Side-chain replacements in a minibinder against a bacterial DUF433 protein

The surface that this 64-residue minibinder covers on its target, a bacterial DUF433 domain-containing protein, has two parts: a largely helical stretch where hydrophobic side chains lie among arginines, and a more polar patch of loops nearer the N-terminus. All structures and outcomes here are computed rather than measured, so real binding may differ.

Target sequence: MTLAIVAEFAPLEANEDGVVLVGKTRVTLDTVVAVFNQGATAEEIAYRYPSLNLADIYATIAFYLKHQAEVEAYLQQRQQQAQEVRAMNQARFDPKGLRDRLLACRTEPEAC

Starting binder: MRKEMPEELKSMIYIIVLGNYENGSKSDMKRLKKMSDEKLIEIGLYVLDNPGKDLTEEEFEKFQ

Folding the sequences together gives this model.
Amino acid sequence: MTLAIVAEFAPLEANEDGVVLVGKTRVTLDTVVAVFNQGATAEEIAYRYPSLNLADIYATIAFYLKHQAEVEAYLQQRQQQAQEVRAMNQARFDPKGLRDRLLACRTEPEAC
Amino acid sequence: MRKEMPEELKSMIYIIVLGNYENGSKSDMKRLKKMSDEKLIEIGLYVLDNPGKDLTEEEFEKFQ
């Protein structure tokens, strides 16, 4: 019997918002790449994110290393969008005021 | 006063949490809407106390 060598797709799929998820889980490509770049092994990632199987983690890392420019551009766009949302929320809401309101609401429900 | 958190306050929490949540999808709005008022307050405070930090799926699950 000869081992068949076949092409396999990376276990990556964008959700309805365009966020790339790993292995049909809720764990993002962003998370796996970030933790890998911090020095984690695939085995450490699997321990920390039990919904991921090890093969999908290795396949994701391999995809990242092979397509690094594209993945980094995607991640940079995601970070820019996140920063824009935070700035818009800050302009739309007073963060200290909202925090104080939540603290009061927690302690005194009629203060909500 | 009201026994329940006002809808506009809940909406502010939904906006800040989803804006900082790494998965950022409409299905996560449904998960937030199922949370108790107490849990919404806690996740909102957590996000506000950790500016500039993305909320991870692991962290989100801790408030469920």

At the start, binder helices 1 and 3 cover the target's F93, L98 and L102, with salt bridges to the arginines nearby. The binder's loop after helix 1 and its helix 2 meet the polar patch at target D17, R26 and T28. Each step is made on the best design so far and compared with it.

The first step, I15->E/D28->A/P51->L, is predicted to strengthen binding. In helix 1, E15 keeps the isoleucine's contact with target F93 and adds a salt bridge to target R92. A28 in helix 2 gives up a salt bridge to target R26, while L51, in a loop, reaches target P95 where proline had no lasting contact. The new charge pair and hydrophobic contact may outweigh the lost bridge, but their shares cannot be separated. All three replacements are carried forward.

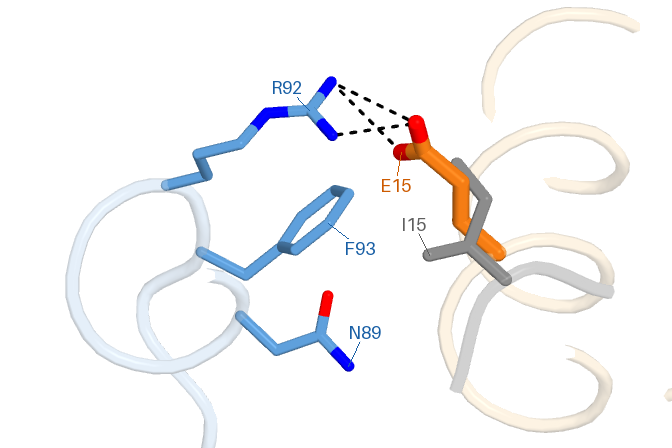
I15->E beside target N89, R92 and F93, with the old side chain in gray, the new one in orange and target residues in blue. Dashes in these pictures mark polar contacts in a single prediction; a bond that most other predictions lack is treated as absent in the text.

E8->H leaves predicted binding about the same. The helix 1 glutamate forms a salt bridge with target R101, which histidine only grazes, so this bridge seems to contribute little. E8 stays.

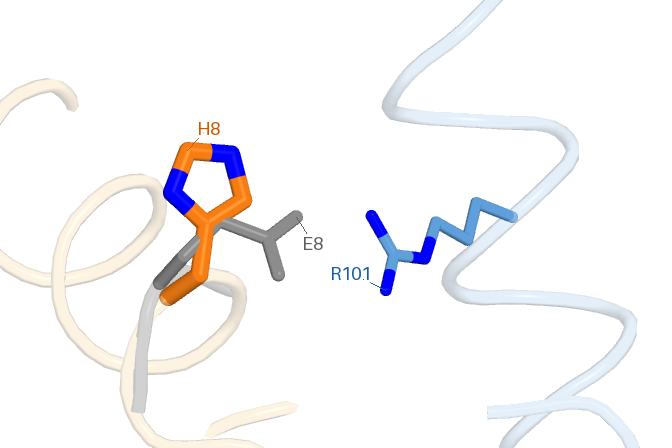
E8->H beside target R101.

E22->D/N23->D/R31->A brings a large predicted loss. In the binder's loop, E22 lies against target T28 and makes a backbone hydrogen bond with target R78, while N23 hydrogen-bonds with target N15 and R26. Binder R31, in helix 2, also rests on that arginine. None of the new residues holds a steady contact, and the binder shifts. It has probably lost much of its grip on the polar patch, though no single replacement can be blamed.

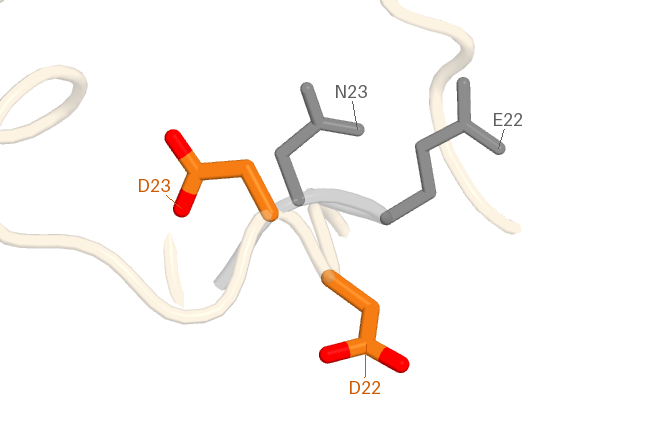
E22->D and N23->D, with the old binder laid onto the new pose.

On its own, N23->V is predicted to weaken binding. Valine keeps the backbone hydrogen bond with target N15 and touches target L21, but its side chain cannot bond to the backbone of target R26 as the asparagine amide does. That polar link appears to be worth more than the added hydrophobic contact, and N23 is kept.

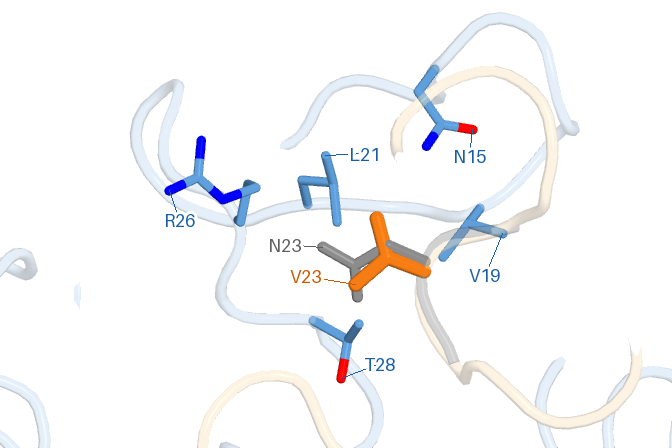
N23->V among target N15, V19, L21, R26 and T28.

The step I16->Y gives a predicted gain. Isoleucine at this helix 1 position touches target N89 and F93. Tyrosine hydrogen-bonds to the backbone of both and extends the packing to target Q90, P95 and L98, while the neighboring binder E15 gains a backbone hydrogen bond with target N89. A broad ring with a polar tip seems well suited to a site that offers both hydrophobic surface and free backbone groups. Y16 joins the best design so far.

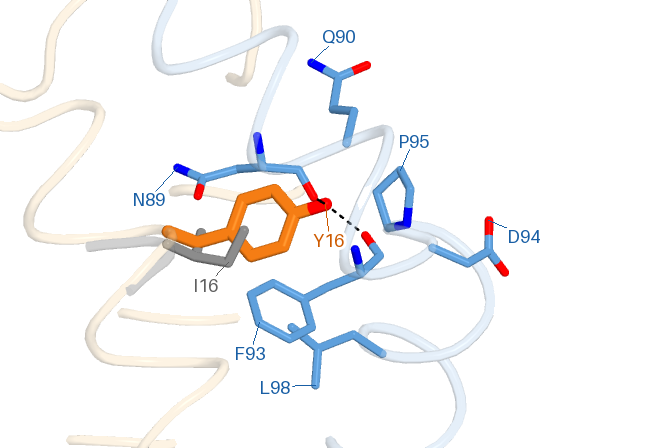
I16->Y with target N89, Q90, F93, D94, P95 and L98.

G19->M, one turn along the same helix, is predicted to weaken binding greatly. Glycine only brushes target V85 and N89. Methionine presses against N89, and the binder's E15 and Y16 lose their hydrogen bonds with that residue, Y16 its packing there too. The likely explanation is that glycine lets the helix lie close, whereas a long side chain crowds its neighbors away.

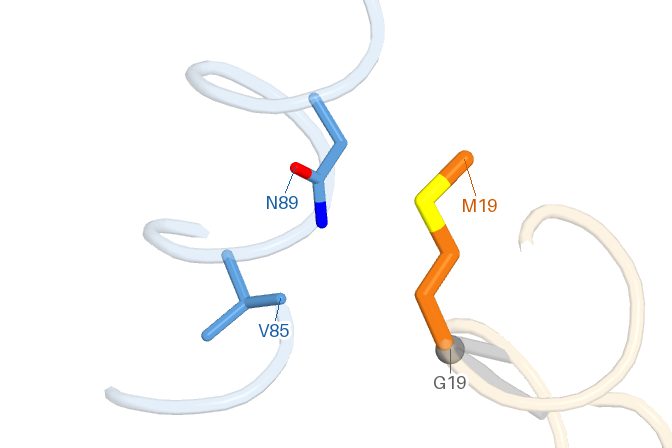
G19->M beside target V85 and N89.

A large predicted loss follows K3->T/L48->V/D49->P. Binder K3 has no regular partner, but in helix 3, L48 lies on target P95, L98 and R99, and D49 pairs with that arginine. The variant cannot be placed reliably on the target, so its contacts are unknown. Valine has less reach than leucine, and proline removes a charge and tends to disrupt helices; either could contribute.

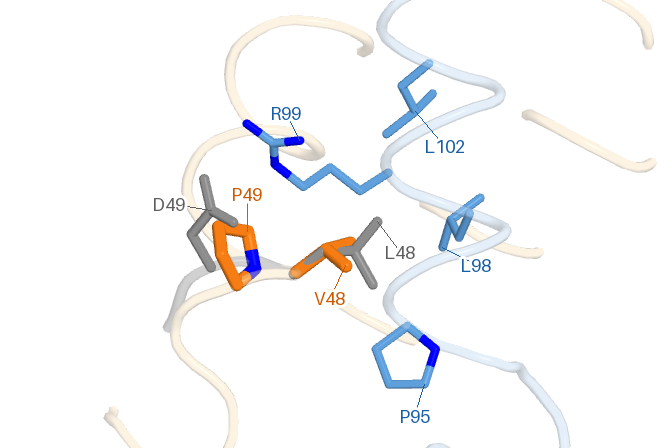
L48->V and D49->P with target P95, L98, R99 and L102.

P6->Y/G24->A/L51->K is predicted to weaken binding sharply. All three positions lie in binder loops: P6 rests on target C112, G24 skims target D17 and V19, and L51 meets target Q90 and P95 and has a backbone hydrogen bond with target R86. The modelled arrangement of this variant is too uncertain to show which contacts suffer.

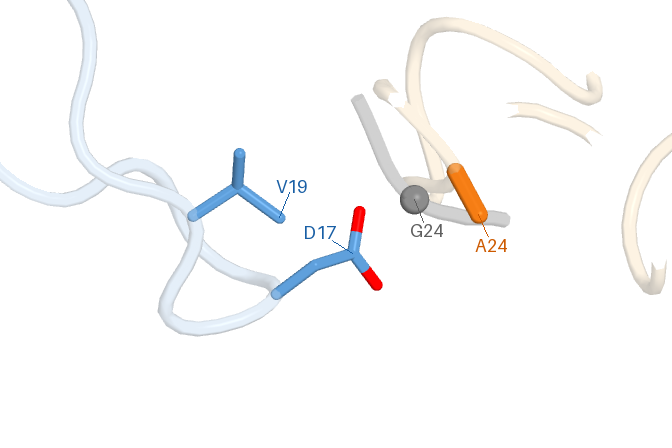
G24->A near target D17 and V19, with the variant laid onto the earlier design's pose.

With R31->K, the result is a large predicted loss. The binder's arginine lies against target R26 despite their shared positive charge, and lysine keeps the charge nearby but loses the packing. Flat guanidinium groups can stack on one another, so lysine may leave the repulsion without the contact that offsets it.

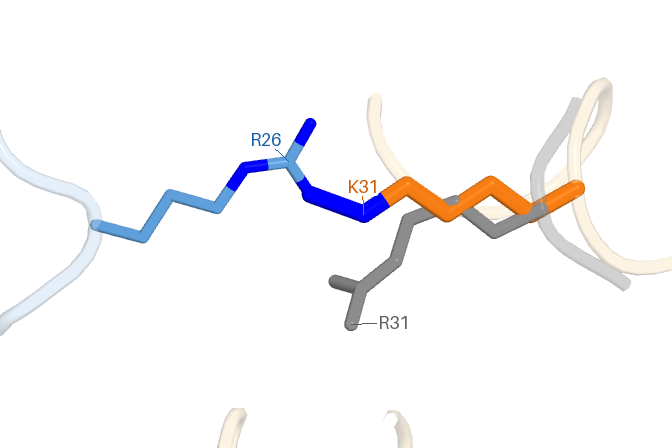
R31->K beside target R26.

In helix 4, E57->F is predicted to weaken binding. Glutamate both touches target R26 and forms a salt bridge with it. Phenylalanine keeps the touch and reaches target V27 and Y49, but cannot pair with the charge. Polar links elsewhere also go, including the bridge from binder E15 to target R92. The extra hydrophobic contact apparently does not repay these losses.

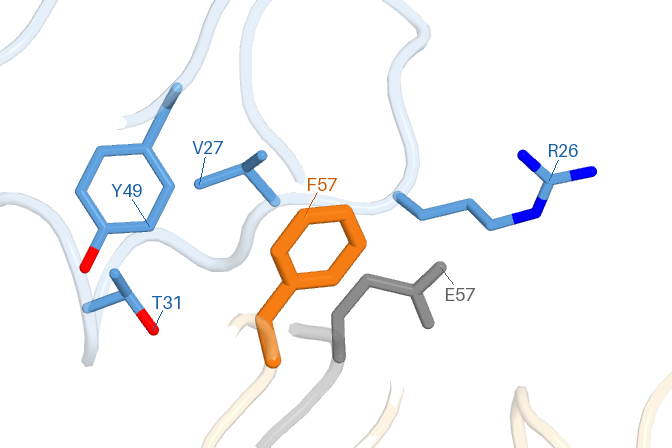
E57->F with target R26, V27, T31 and Y49.

Predicted binding is essentially unchanged by D54->N. The loop aspartate's salt bridge to target R86 becomes a hydrogen bond, which suggests that a neutral polar partner serves about as well here. The best design so far retains D54.

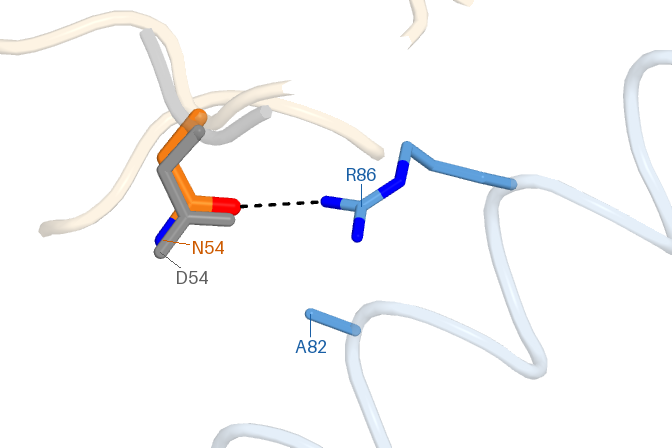
D54->N near target A82 and R86.

Made alone, G24->A produces a large predicted loss. Where glycine sits lightly by target D17 and V19, alanine lies against target V85 and R86 instead. Binder K30 gains a salt bridge with target E16, but binder E15 and Y16 lose their hydrogen bonds to target N89. One methyl group thus seems enough to change how the binder sits, and it may also account for the earlier loss that included this replacement.

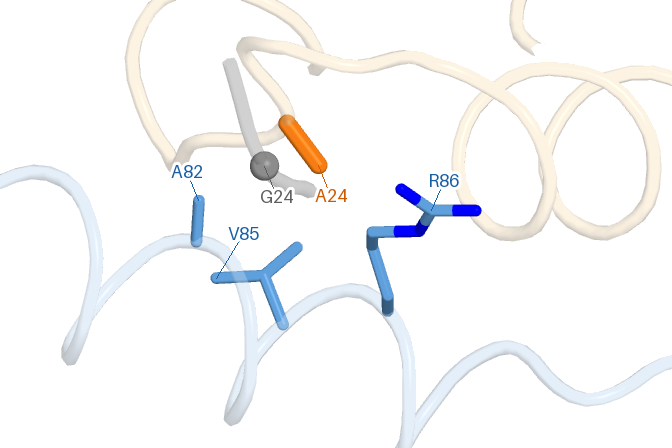
G24->A with target A82, V85 and R86, the old binder laid onto the new pose.

G24->D is predicted to weaken binding as well, though less severely. Aspartate makes only glancing contact with target D17, while binder K26 loses its hold on that residue and binder N23 loses its backbone bond with target N15. Repulsion between the aspartates may contribute. Since the smaller, neutral alanine fares worse, however, a better common explanation is that the loop needs a backbone shape that glycine adopts most easily.

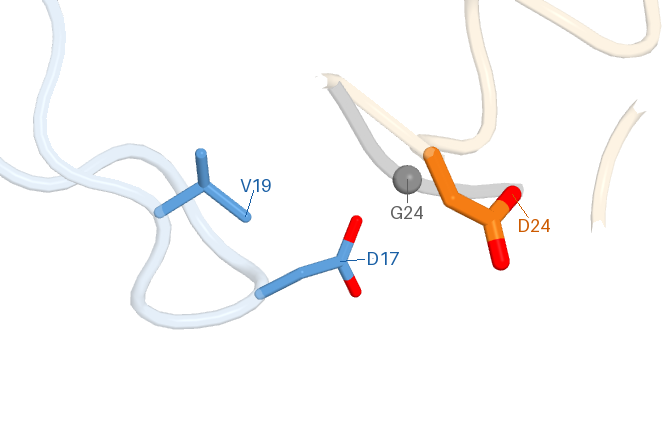
D17 and V19 of the target beside G24->D.

For P6->I/G19->P/L48->M, the predicted loss is large. I6 still touches target C112, P19 rests on target V85, and M48 keeps target L98 and R99 while trading P95 for D94. Along helix 1, binder M12 and E15 both leave target F93, although other contacts appear. A proline distorting that helix is a plausible cause, in keeping with the earlier loss at position 19, but this step does not isolate it.

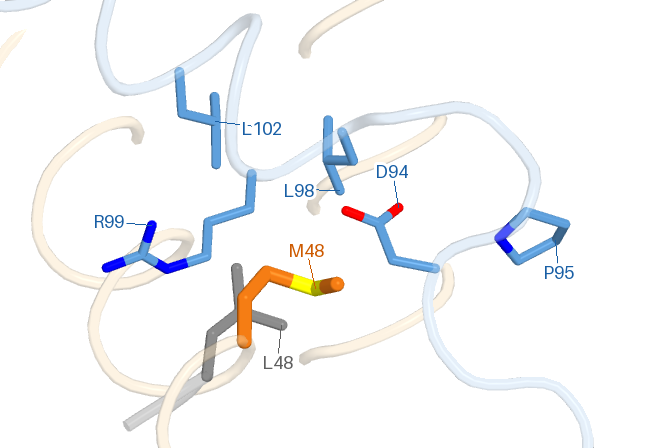
L48->M among target D94, P95, L98, R99 and L102.

E15->F/G24->A/L51->K is predicted to weaken binding greatly. F15 lies against target R92 and F93 without the glutamate's salt bridge or backbone hydrogen bond, A24 moves over to target A82 and V85, and K51 keeps none of the leucine's contacts. The binder shifts, and its Y16 parts from target N89 and Q90. Because G24->A alone gives a large predicted loss, little can be concluded about the other two replacements.

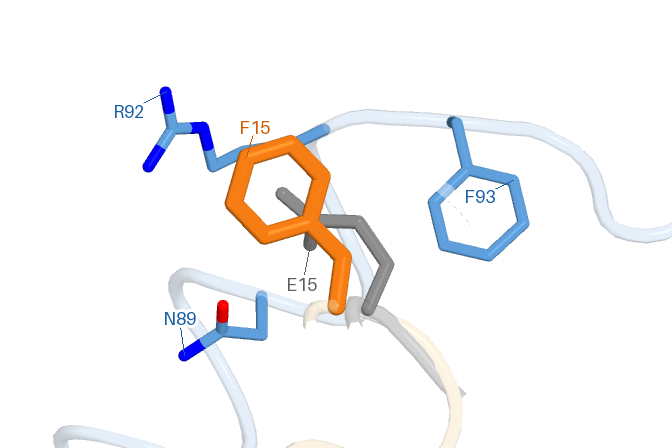
E15->F with target N89, R92 and F93, the old binder laid onto the new pose.

L18->A is predicted to strengthen binding. Neither residue at this helix 1 position has a lasting contact with the target. Elsewhere, binder S27 gains hydrogen bonds to target N15 and D17, and binder K30 pairs with target E16, while binder E22 loses a hydrogen bond to target T28 and binder E58 leaves target Y49. The smaller side chain may let helix 2 settle against the polar patch, but the contacts do not show how. A18 is carried forward.

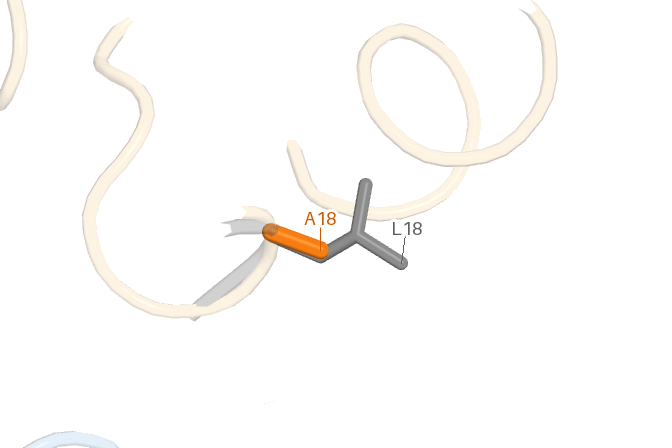
L18->A, with no target residue close enough to be drawn.

The best design overall carries I15->E/I16->Y/L18->A/D28->A/P51->L, which together make a large predicted gain over the start.

Final binder: MRKEMPEELKSMIYEYVAGNYENGSKSAMKRLKKMSDEKLIEIGLYVLDNLGKDLTEEEFEKFQ

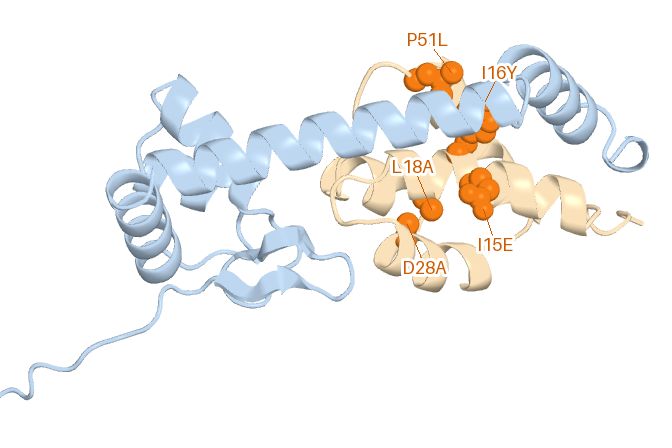
The final complex, with the target in pale blue, the binder in pale orange and the side chains that differ from the start as orange spheres.

On the target's helical stretch, the predictions favor hydrophobic cover for F93, P95, L98 and L102. The binder supplies it through L9, M12, I13, I41, L45, L48 and L51, none tested alone, and through Y16, whose combination of packing and hydrogen bonding is supported by a single replacement. Acidic binder residues meet the surrounding arginines, although the charges at positions 8 and 54 each appear dispensable.

At the polar patch, the predictions favor hydrogen-bonding side chains at binder positions 23 and 27, with arginine at 31 and glutamate at 57 facing target R26. They also favor a binder with glycine at 19 and 24 and alanine rather than leucine at 18. They disfavor exchanging the polar contacts of binder N23 or E57 for hydrophobic ones, treating lysine as a stand-in for R31 and, less certainly, putting proline into the helices that face the target.